Designing an antibody against bacterial thymidylate synthase

The target is bacterial thymidylate synthase: MRATADPQVMIRNVGQESVILDLKTERYLGLNEVGTRMWTAIVGAPSIQSAYDALVAEYEVDPKRLREDMEDLLRRLVEERLIALDPVSERVGNQSA

The starting antibody Fv, numbered sequentially along each chain, is: VH: EVQLVESGGGLVQPGRSLRLSCAASGFTLSRHTMHWVRQAPGKGLEWVSGIRGGSGSTDYADSVKGRFTISRDNAKNSLYLQMNSLRAEDTALYYCAKDDSLYVVSPTRLDYWGQGTLVTVSS VL: DIQMTQSPSSLSASVGDRVTITCRASQSISSYLNWFQHKPGKAPKLLIYGASTLQSGVPSRFSGSGSGTDFTLTISSLQPEDFATYYCQQSNSYTPLTFGQGTKLEIK

Predicted complex (target, then binder):
Amino acid sequence: MRATADPQVMIRNVGQESVILDLKTERYLGLNEVGTRMWTAIVGAPSIQSAYDALVAEYEVDPKRLREDMEDLLRRLVEERLIALDPVSERVGNQSA
Amino acid sequence: EVQLVESGGGLVQPGRSLRLSCAASGFTLSRHTMHWVRQAPGKGLEWVSGIRGGSGSTDYADSVKGRFTISRDNAKNSLYLQMNSLRAEDTALYYCAKDDSLYVVSPTRLDYWGQGTLVTVSS
Amino acid sequence: DIQMTQSPSSLSASVGDRVTITCRASQSISSYLNWFQHKPGKAPKLLIYGASTLQSGVPSRFSGSGSGTDFTLTISSLQPEDFATYYCQQSNSYTPLTFGQGTKLEIK
């Protein structure tokens, strides 16, 4: 799975925090420092798995907790329509149950 | 179950200081954005201050900025509001409130509140 | 700051009535509007978030609608336990949290 933000979705930083905004829908999510880093990893990585791997290496926290937190943030981002989840450009079902 | 219990309110003279406490149970306080909200007699709810989960970054309403300080003690799972240079208009019932979301500071979802602690500022 | 204006300031209604409370924001807040119920001597209770999403455990007679600047809380069939003051609250990331002045609902 890969996460993509629409071209009309933008980020505005306030110090180490951010606001993710969709200009057409006025949907948004304000993120603290950790949430901002998670967003950057999620939208900048070739897959959700690679974003997770980078975050685990960076934060030295319980990997299960980090995965749960990241998945919760992903759910919120999809719920707010700020991000879309797509299969990686490869065979369908490679990473799905 | 989630519980929030405020304490530290009382009668205090203008210009003096008071520290409010909010003891949390049923969740890890430092992982959630936490807020203080107050209600003056006969008035509605007014947001006072917030502290972000994780980083601990803080925000204040203009009416209290420079006089009030929000803080937390992760070992005691507790939230604090240090109130300096108190004024009569700070008289209110003070609530602590928990935001539902991890890492998200807005939009807010204040899902649990305490019962409040009364602060009276008068001569 | 975003000003939140509720209407009416108070109203009286009978058990079984449909009740509508409105809230207007001074600028667009998209759908980021919460509703709270507050009874004397109790903690405020979150009813609705995101303008229309019911909080867990809130009876289905409560509903919310609106986006932009105009929002509505509806109680479809008023119950005796619904006597309370109701507050709207904007949750936009760019401003301090602000609440409406409250609407006191009295049961006849």
């Amino acid at each position: 799975m890969r996460a993509t933000a629409d071209p009309q979705v933008m980020i505005r930083n306030v110090g180490q925090e951010s606001v993710i905004l969709d200009l057409k829908t006025e949907r948004y999510l304000g993120l603290n420092e950790v949430g901002t880093r998670m967003w950057t990893a999620i939208v900048g990585a070739p897959s959700i798995q690679s974003a997770y791997d980078a975050l685990v290496a960076e934060y030295e926290v319980d990997p299960k907790r980090l995965r749960e937190d990241m998945e919760d943030l992903l759910r919120r981002l999809v719920e707010e329509r700020l991000i879309a989840l797509d299969p990686v450009s490869e065979r369908v079902g490679n990473q799905s149950a | 179950e989630v519980q929030l219990v405020e304490s530290g309110g009382g009668l205090v003279q203008p210009g003096r200081s008071l520290r409010l406490s909010c003891a949390a149970s049923g969740f890890t306080l430092s992982r959630h954005t936490m807020h203080w909200v107050r209600q003056a007699p006969g008035k509605g709810l007014e947001w006072v201050s917030g502290i972000r989960g994780g980083s601990g970054s803080t925000d204040y309403a203009d009416s209290v900025k420079g006089r009030f300080t929000i803080s937390r003690d992760n070992a005691k799972n507790s939230l604090y509001l240090q109130m300096n240079s108190l004024r009569a208009e700070d008289t209110a019932l003070y609530y602590c409130a928990k935001d539902d979301s991890l890492y998200v500071v807005s939009p807010t979802r204040l899902d649990y509140w305490g019962q409040g602690t009364l602060v009276t500022v008068s001569s | 700051d975003i000003q939140m204006t509720q209407s009416p300031s108070s109203l009286s209604a009978s058990v079984g009535d449909r009740v509508t409370i409105t809230c207007r924001a001074s600028q667009s807040i998209s759908s980021y509007l919460n509703w709270f119920q507050h009874k004397p001597g109790k903690a405020p209770k979150l009813l609705i978030y995101g303008a229309s999403t019911l909080q867990s455990g809130v009876p289905s007679r409560f509903s919310g609608s609106g986006s932009g600047t105009d929002f509505t809380l509806t109680i479809s069939s008023l119950q005796p336990e619904d006597f309370a003051t109701y507050y709207c609250q904007q949750s936009n990331s760019y401003t301090p949290l602000t609440f409406g002045q409250g609407t006191k609902l009295e049961i006849k």

All structures and binding effects described here are computed predictions, not experimental results.

What happens with heavy-chain V104F + light-chain Y94Q? Val104, in CDR-H3, rests against the target's Leu29 and Arg76, while Tyr94, in CDR-L3, lies against its Val19. Predicted affinity falls steeply, and the starting design remains the reference, the best design so far. The variant has no reliable modelled position. Phenylalanine may be too bulky, or glutamine a poor stand-in for an aromatic ring, but the trial cannot separate the two.

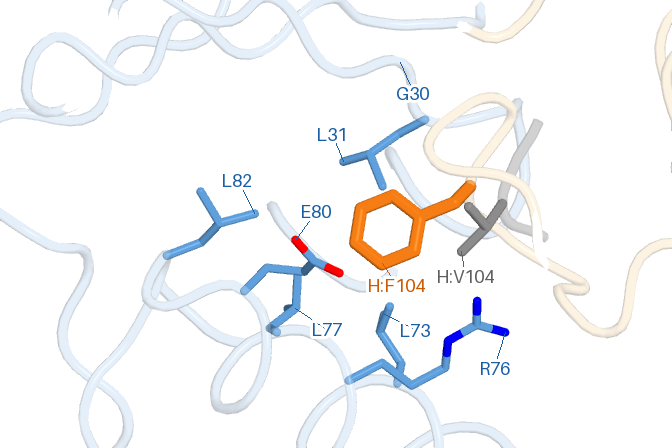
Heavy-chain V104F, with the old side chain in gray, the new one in orange and target residues, including Leu73 and Arg76, in blue. In every panel, a dashed line is a polar contact in that particular model; the text counts only contacts that most of the models share.

How does heavy-chain S106D fare? Ser106 sits against the target's Tyr28 and makes a backbone-to-backbone hydrogen bond with its Gly30. The variant ranks far worse and cannot be placed with confidence. In this design, a charged group may be hard to accommodate so close to the paired backbones.

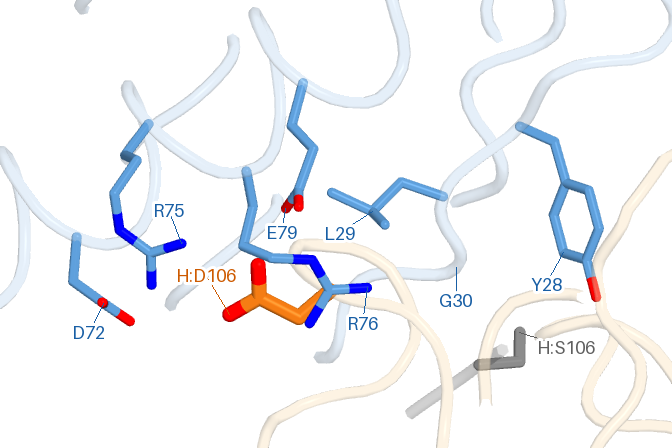
Heavy-chain S106D, overlaid on the earlier design's pose, near target Tyr28, Leu29 and Gly30.

What about heavy-chain Y103W? Tyr103 pairs its backbone with the target's Asn32, nestles against Asn32, Val34, Met38 and Asp69, and hydrogen-bonds to that aspartate. The modelled interaction gets much weaker, with no dependable binding arrangement. Tryptophan is larger and lacks the hydroxyl, so it plausibly fits this site poorly.

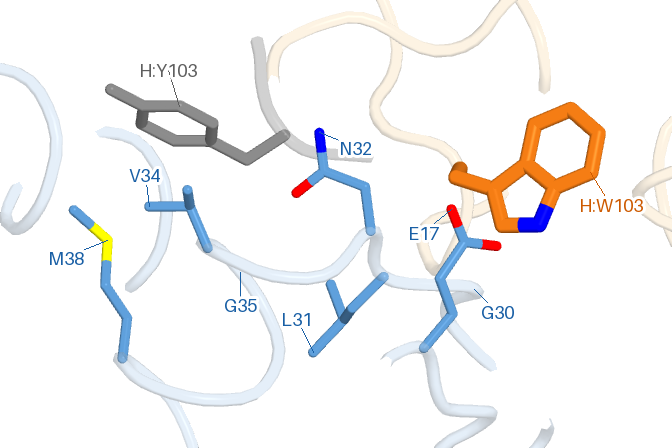
Heavy-chain Y103W, overlaid on the earlier design's pose, near target Asn32, Val34 and Met38.

Does light-chain S31R make a difference? Ser31, in CDR-L1, only grazes the target's Arg27. Predicted affinity rises, and this variant becomes the reference. The new arginine lies near Arg27, a like charge. Meanwhile, heavy-chain Arg52 stops packing against target Glu17, and heavy-chain Gly53 and Ser101 lose their hydrogen bonds to target Asn32 and Arg76. These contacts do not explain the gain.

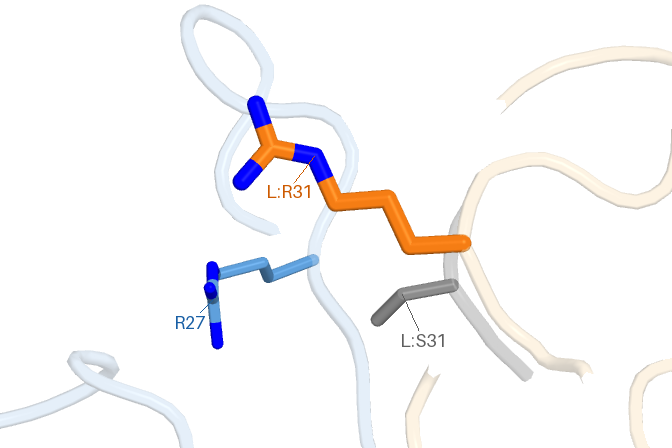
Light-chain S31R beside target Arg27.

What comes of heavy-chain G54V + V104I? Gly54, in CDR-H2, has no lasting contact with the target, whereas Val104 touches its Leu29 and Arg76. The pair is predicted to be very damaging, and no clear complex emerges. Both substitutions add bulk and one removes a flexible glycine, so either could disturb a loop.

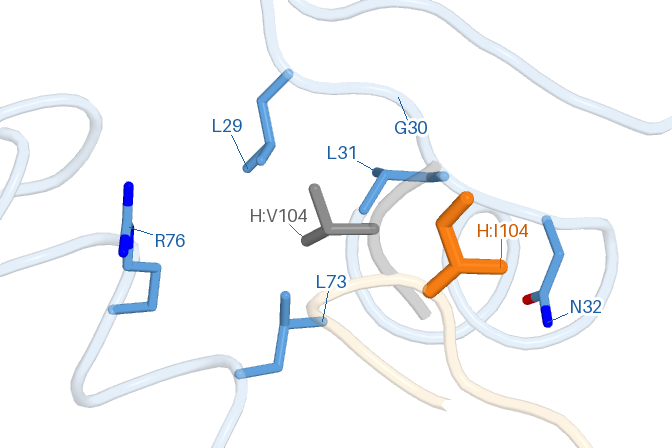
Heavy-chain V104I among target Leu29, Leu73 and Arg76.

How does the interface respond to heavy-chain R109W? Arg109 forms a salt bridge with the target's Glu79 and leans on its Arg76 despite their shared charge. Predicted affinity is far lower, and the antibody's placement becomes uncertain. A likely reason is that a neutral, rigid ring cannot replace the charge pairing with Glu79.

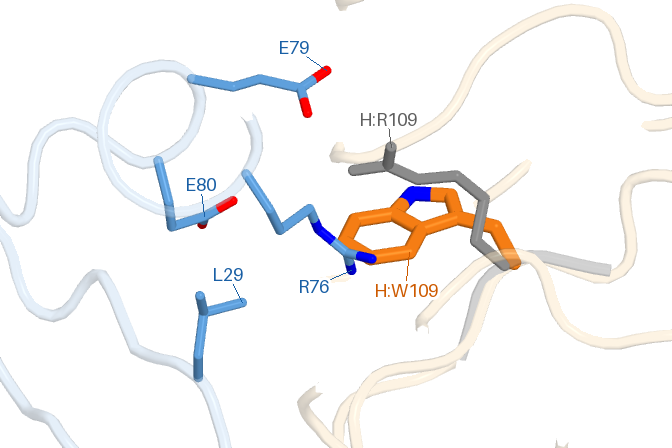
Heavy-chain R109W, overlaid on the earlier design's pose, near target Arg76, Glu79 and Glu80.

What does heavy-chain V104I + light-chain S93I do? Val104 still meets the target's Leu29 and Arg76, and Ser93, in CDR-L3, makes no consistent contact. This combination ranks far below the reference and yields no trustworthy structure. Isoleucine at 104 has now appeared in two poor variants, which hints that it sits badly in the present loop, although it has not been tested alone.

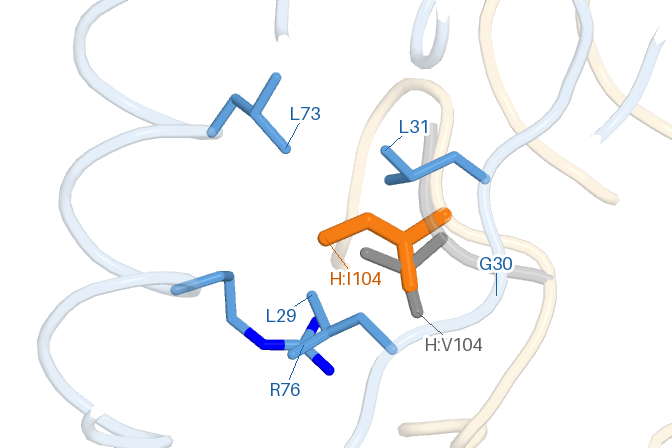
Heavy-chain V104I with target Leu29, Leu31, Leu73 and Arg76.

What is the effect of heavy-chain Y103F + light-chain S91A? Tyr103 lies against the target's Asn32, Val34, Gly35, Met38 and Asp69, with hydrogen bonds to Asn32 and Asp69. Ser91 just brushes target Tyr28. Predicted affinity drops sharply, leaving no well-defined complex. Each substitution removes a hydroxyl. Losing the bond to Asp69 is a plausible cause, but the light-chain change may also contribute.

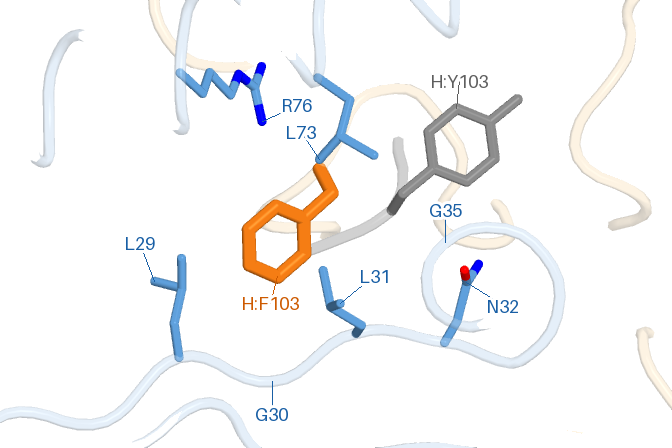
Heavy-chain Y103F near target Leu31, Asn32 and Gly35.

Where does heavy-chain D100R + V104N lead? Asp100 is in marginal contact with the target's Arg76, and Val104 rests on that arginine and on Leu29. The modelled interaction gets far weaker, with no settled geometry. Both changes are suspect: one brings a positive charge toward Arg76, and the other puts a polar amide against a hydrophobic leucine.

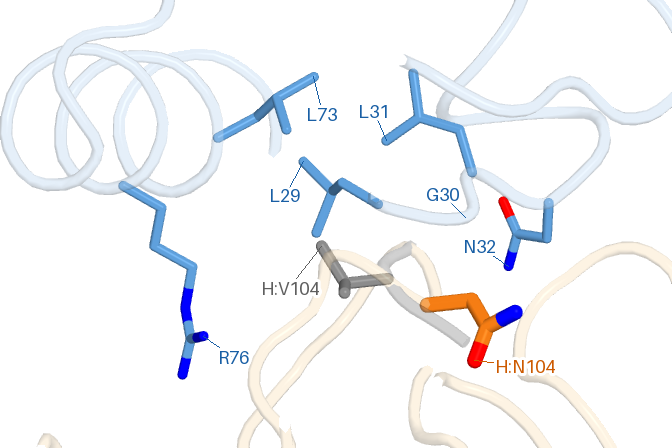
Heavy-chain V104N among target Leu29, Leu73 and Arg76.

And heavy-chain S106G + light-chain Y49N? Ser106 touches the target's Tyr28 and pairs with the backbone of Gly30. Tyr49, a framework residue, lies against target Glu79 and hydrogen-bonds to it. Together the substitutions are predicted to be highly damaging, and the binding position is unresolved. Glycine might loosen CDR-H3, while the shorter asparagine might not reach Glu79.

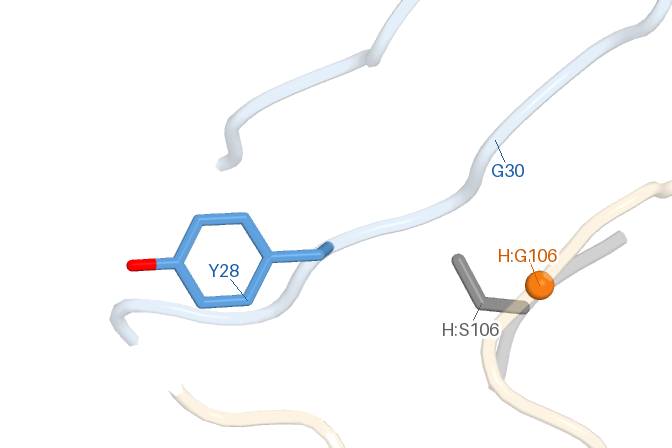
Heavy-chain S106G beside target Tyr28 and Gly30.

What happens with heavy-chain L102P + V104I? Leu102 hydrogen-bonds through its backbone to the target's Asn32, and Val104 contacts its Leu29 and Arg76. The modelled interaction gets stronger, so both substitutions join light-chain Arg31 in the reference.

Pro102 keeps the backbone bond, and Ile104 reaches target Leu73 as well as the valine's partners. Heavy-chain Asp100 gains a salt bridge to target Arg76, although heavy-chain Tyr103 no longer packs against Asn32 and light-chain Tyr49 loses its hydrogen bond to Glu79. Proline restricts the backbone and may shape the loop so that isoleucine fits, but this trial alone cannot divide the credit.

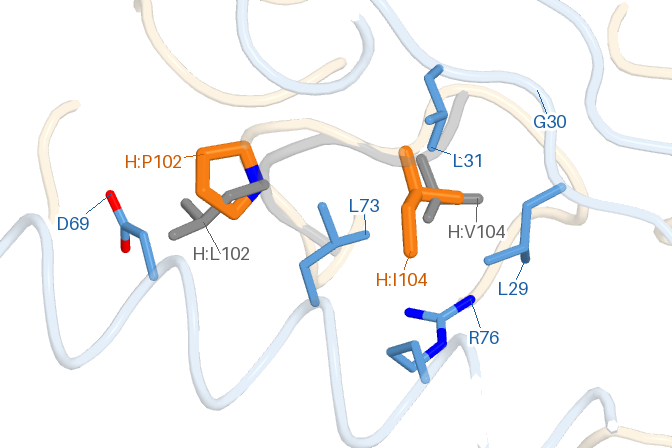
Heavy-chain L102P + V104I with target Leu29, Asp69, Leu73 and Arg76.

How does heavy-chain I104V + S106D compare? Ile104 touches the target's Leu29, Leu73 and Arg76. Ser106 now hydrogen-bonds to target Tyr28, besides resting on it and pairing with Gly30. Predicted affinity is about the same, and the reference stays. Valine gives up Leu73 and heavy-chain Val105 loses its packing with target Asn32, but Asp106 keeps all of the serine's contacts. Since S106D is very damaging in the starting design's prediction, heavy-chain Pro102, light-chain Arg31 or both appear to make it acceptable.

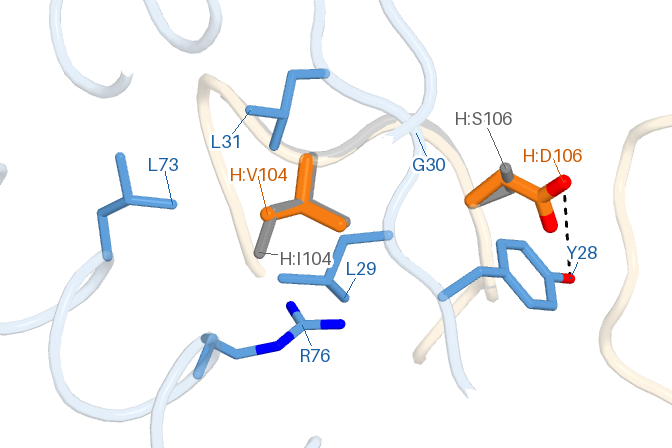
Heavy-chain I104V + S106D with target Tyr28, Leu29, Gly30 and Leu73.

What does heavy-chain Y103W do in this background? Tyr103 retains its backbone pairing with the target's Asn32 and now lies against Met38, Asp69, Asp72 and Leu73. The variant again ranks far worse, without a credible docked arrangement. Similar results in two backgrounds suggest that the larger ring is itself a poor match.

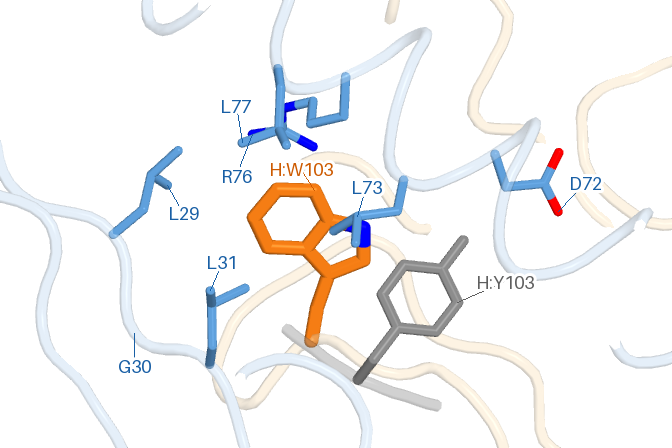
Heavy-chain Y103W near target Asp72, Leu73 and Arg76.

What about heavy-chain P102V + Y103K? Both existing residues bond through their backbones to the target's Asn32, and Tyr103 also covers the helical surface around Met38 and Leu73. Predicted affinity falls a long way, and no reliable contacts can be read. Lysine might seem suited to target Asp69 and Asp72, but it lacks tyrosine's flat packing face. Losing the proline's constraint could matter just as much.

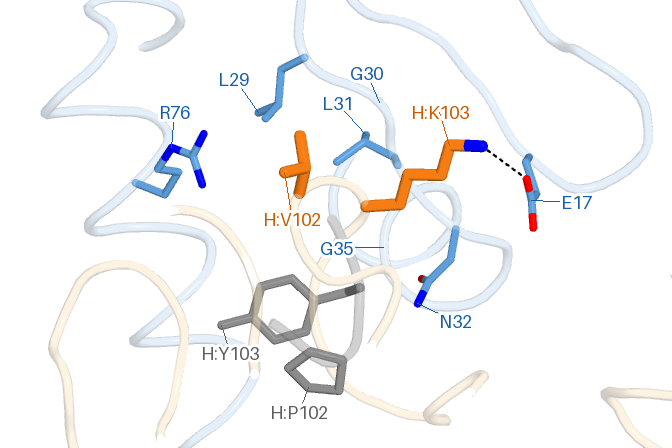
Heavy-chain P102V + Y103K near target Leu31, Asn32 and Gly35.

What does heavy-chain G54V do alone? Gly54 has no persistent partner on the target. The substitution is predicted to be tolerated, ranking about level with the reference, and is not carried forward. Valine only skims the target's Asn32, Glu33 and Val34, probably too lightly to help. This variant differs from the poorly ranked G54V + V104I design only by heavy-chain Pro102, which points to the proline as the reason it holds up.

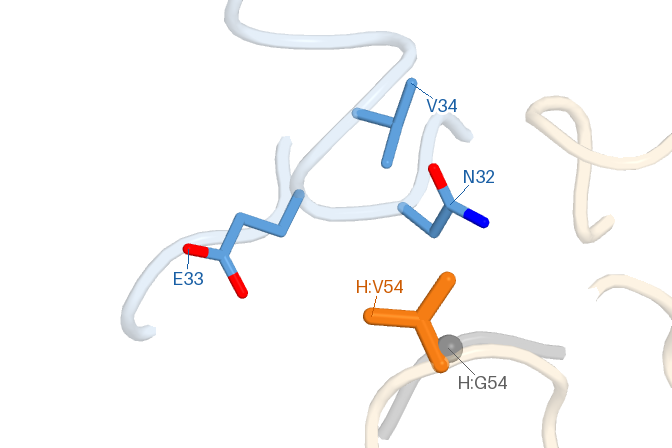
Heavy-chain G54V beside target Asn32, Glu33 and Val34.

How does light-chain S93I fare alone? Ser93 does not steadily engage the target. The substitution is predicted to be advantageous and enters the reference. Ile93 makes no steady contact either, but its neighbors change: light-chain Tyr94 gains packing against target Val19, and light-chain Asn92 bonds to Tyr28 through its side chain instead of its backbone. Heavy-chain Ser55 gains a hydrogen bond to target Glu17, while heavy-chain Pro107 loses contact with Leu29.

The benefit therefore seems indirect, perhaps an adjustment of CDR-L3. Once more, heavy-chain Pro102 is all that separates this design from a much poorer one, the earlier pairing of V104I with S93I.

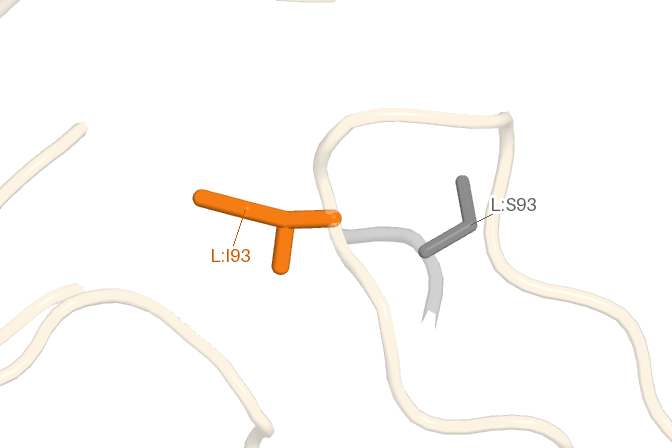
Light-chain S93I, with no target residue near enough to be drawn.

What follows from heavy-chain I104E + light-chain Y94W? Ile104 sits against the target's Leu29, Leu73 and Arg76, and Tyr94 against its Val19, Tyr28 and Gly30. Predicted affinity is much lower, with no convincing placement. Burying a charge between leucines may cost more than any attraction to Arg76 repays, and tryptophan may crowd its own site.

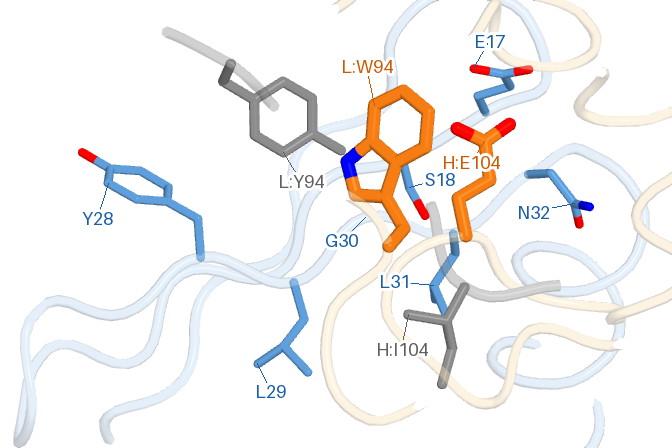
Heavy-chain I104E + light-chain Y94W with target Tyr28, Leu29 and Gly30.

How does heavy-chain I104L turn out? Leucine is the same size as the isoleucine that touches the target's Leu29, Leu73 and Arg76, but branches farther from the backbone. The modelled interaction gets weaker, and the reference keeps Ile104. Leucine holds only Leu29. Heavy-chain Gly53 and Ser55 also lose hydrogen bonds to target Asn32 and Glu17, and heavy-chain Val105 stops packing against Gly30. Shape appears to matter here as well as hydrophobicity.

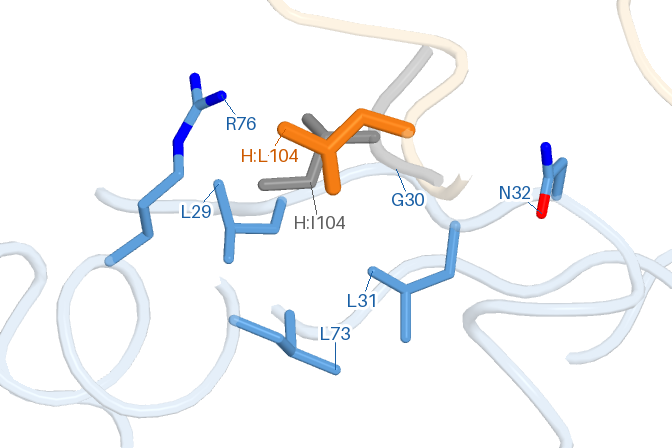
Heavy-chain I104L among target Leu29, Leu73 and Arg76.

The best design overall carries heavy-chain L102P + V104I and light-chain S31R + S93I. It ranks far better than the start, and its interface is predicted with confidence.

Its sequence is: VH: EVQLVESGGGLVQPGRSLRLSCAASGFTLSRHTMHWVRQAPGKGLEWVSGIRGGSGSTDYADSVKGRFTISRDNAKNSLYLQMNSLRAEDTALYYCAKDDSPYIVSPTRLDYWGQGTLVTVSS VL: DIQMTQSPSSLSASVGDRVTITCRASQSISRYLNWFQHKPGKAPKLLIYGASTLQSGVPSRFSGSGSGTDFTLTISSLQPEDFATYYCQQSNIYTPLTFGQGTKLEIK

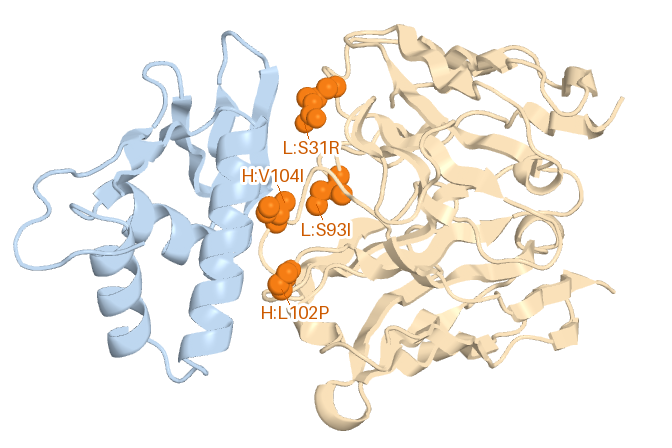
The whole final complex, with the target in pale blue, the antibody in pale orange and side chains that differ from the start as orange spheres.

The predictions favor a binder that lays CDR-H3 along the target's Tyr28 to Asn32 stretch, with heavy-chain residues 102 and 103 bonding through their backbones to Asn32, and 105 and 106 to Gly30. On the heavy chain, they prefer proline at 102, probably for loop shape, and tyrosine at 103, which in the final design covers the target's helical surface and hydrogen-bonds to Asp72. Position 104 suits a hydrophobic side chain branched next to the backbone, either isoleucine or valine. Position 106 suits serine, with aspartate tolerated only in a later background.

Charged partners surround this core in the final model. Heavy-chain Arg31, Arg52, Asp100 and Arg109 pair with target Asp69, Glu17, Arg76 and Glu79, respectively, and light-chain Arg31 pairs with Glu80. Light-chain Tyr32, Asn92 and Tyr94 gather around target Tyr28, supplying aromatic packing and hydrogen bonds. Several of these positions are never varied, so their roles rest on the modelled structure alone.

The predictions argue against tryptophan at heavy-chain 103 or 109 and leucine at 104. Phenylalanine, asparagine or glutamate at 104, phenylalanine or lysine at 103, glycine at 106 and replacements for light-chain Tyr94 also look unfavorable, though each is seen only alongside another substitution. They also favor retesting a substitution once the surrounding loop has changed, since its predicted effect can depend strongly on its neighbors.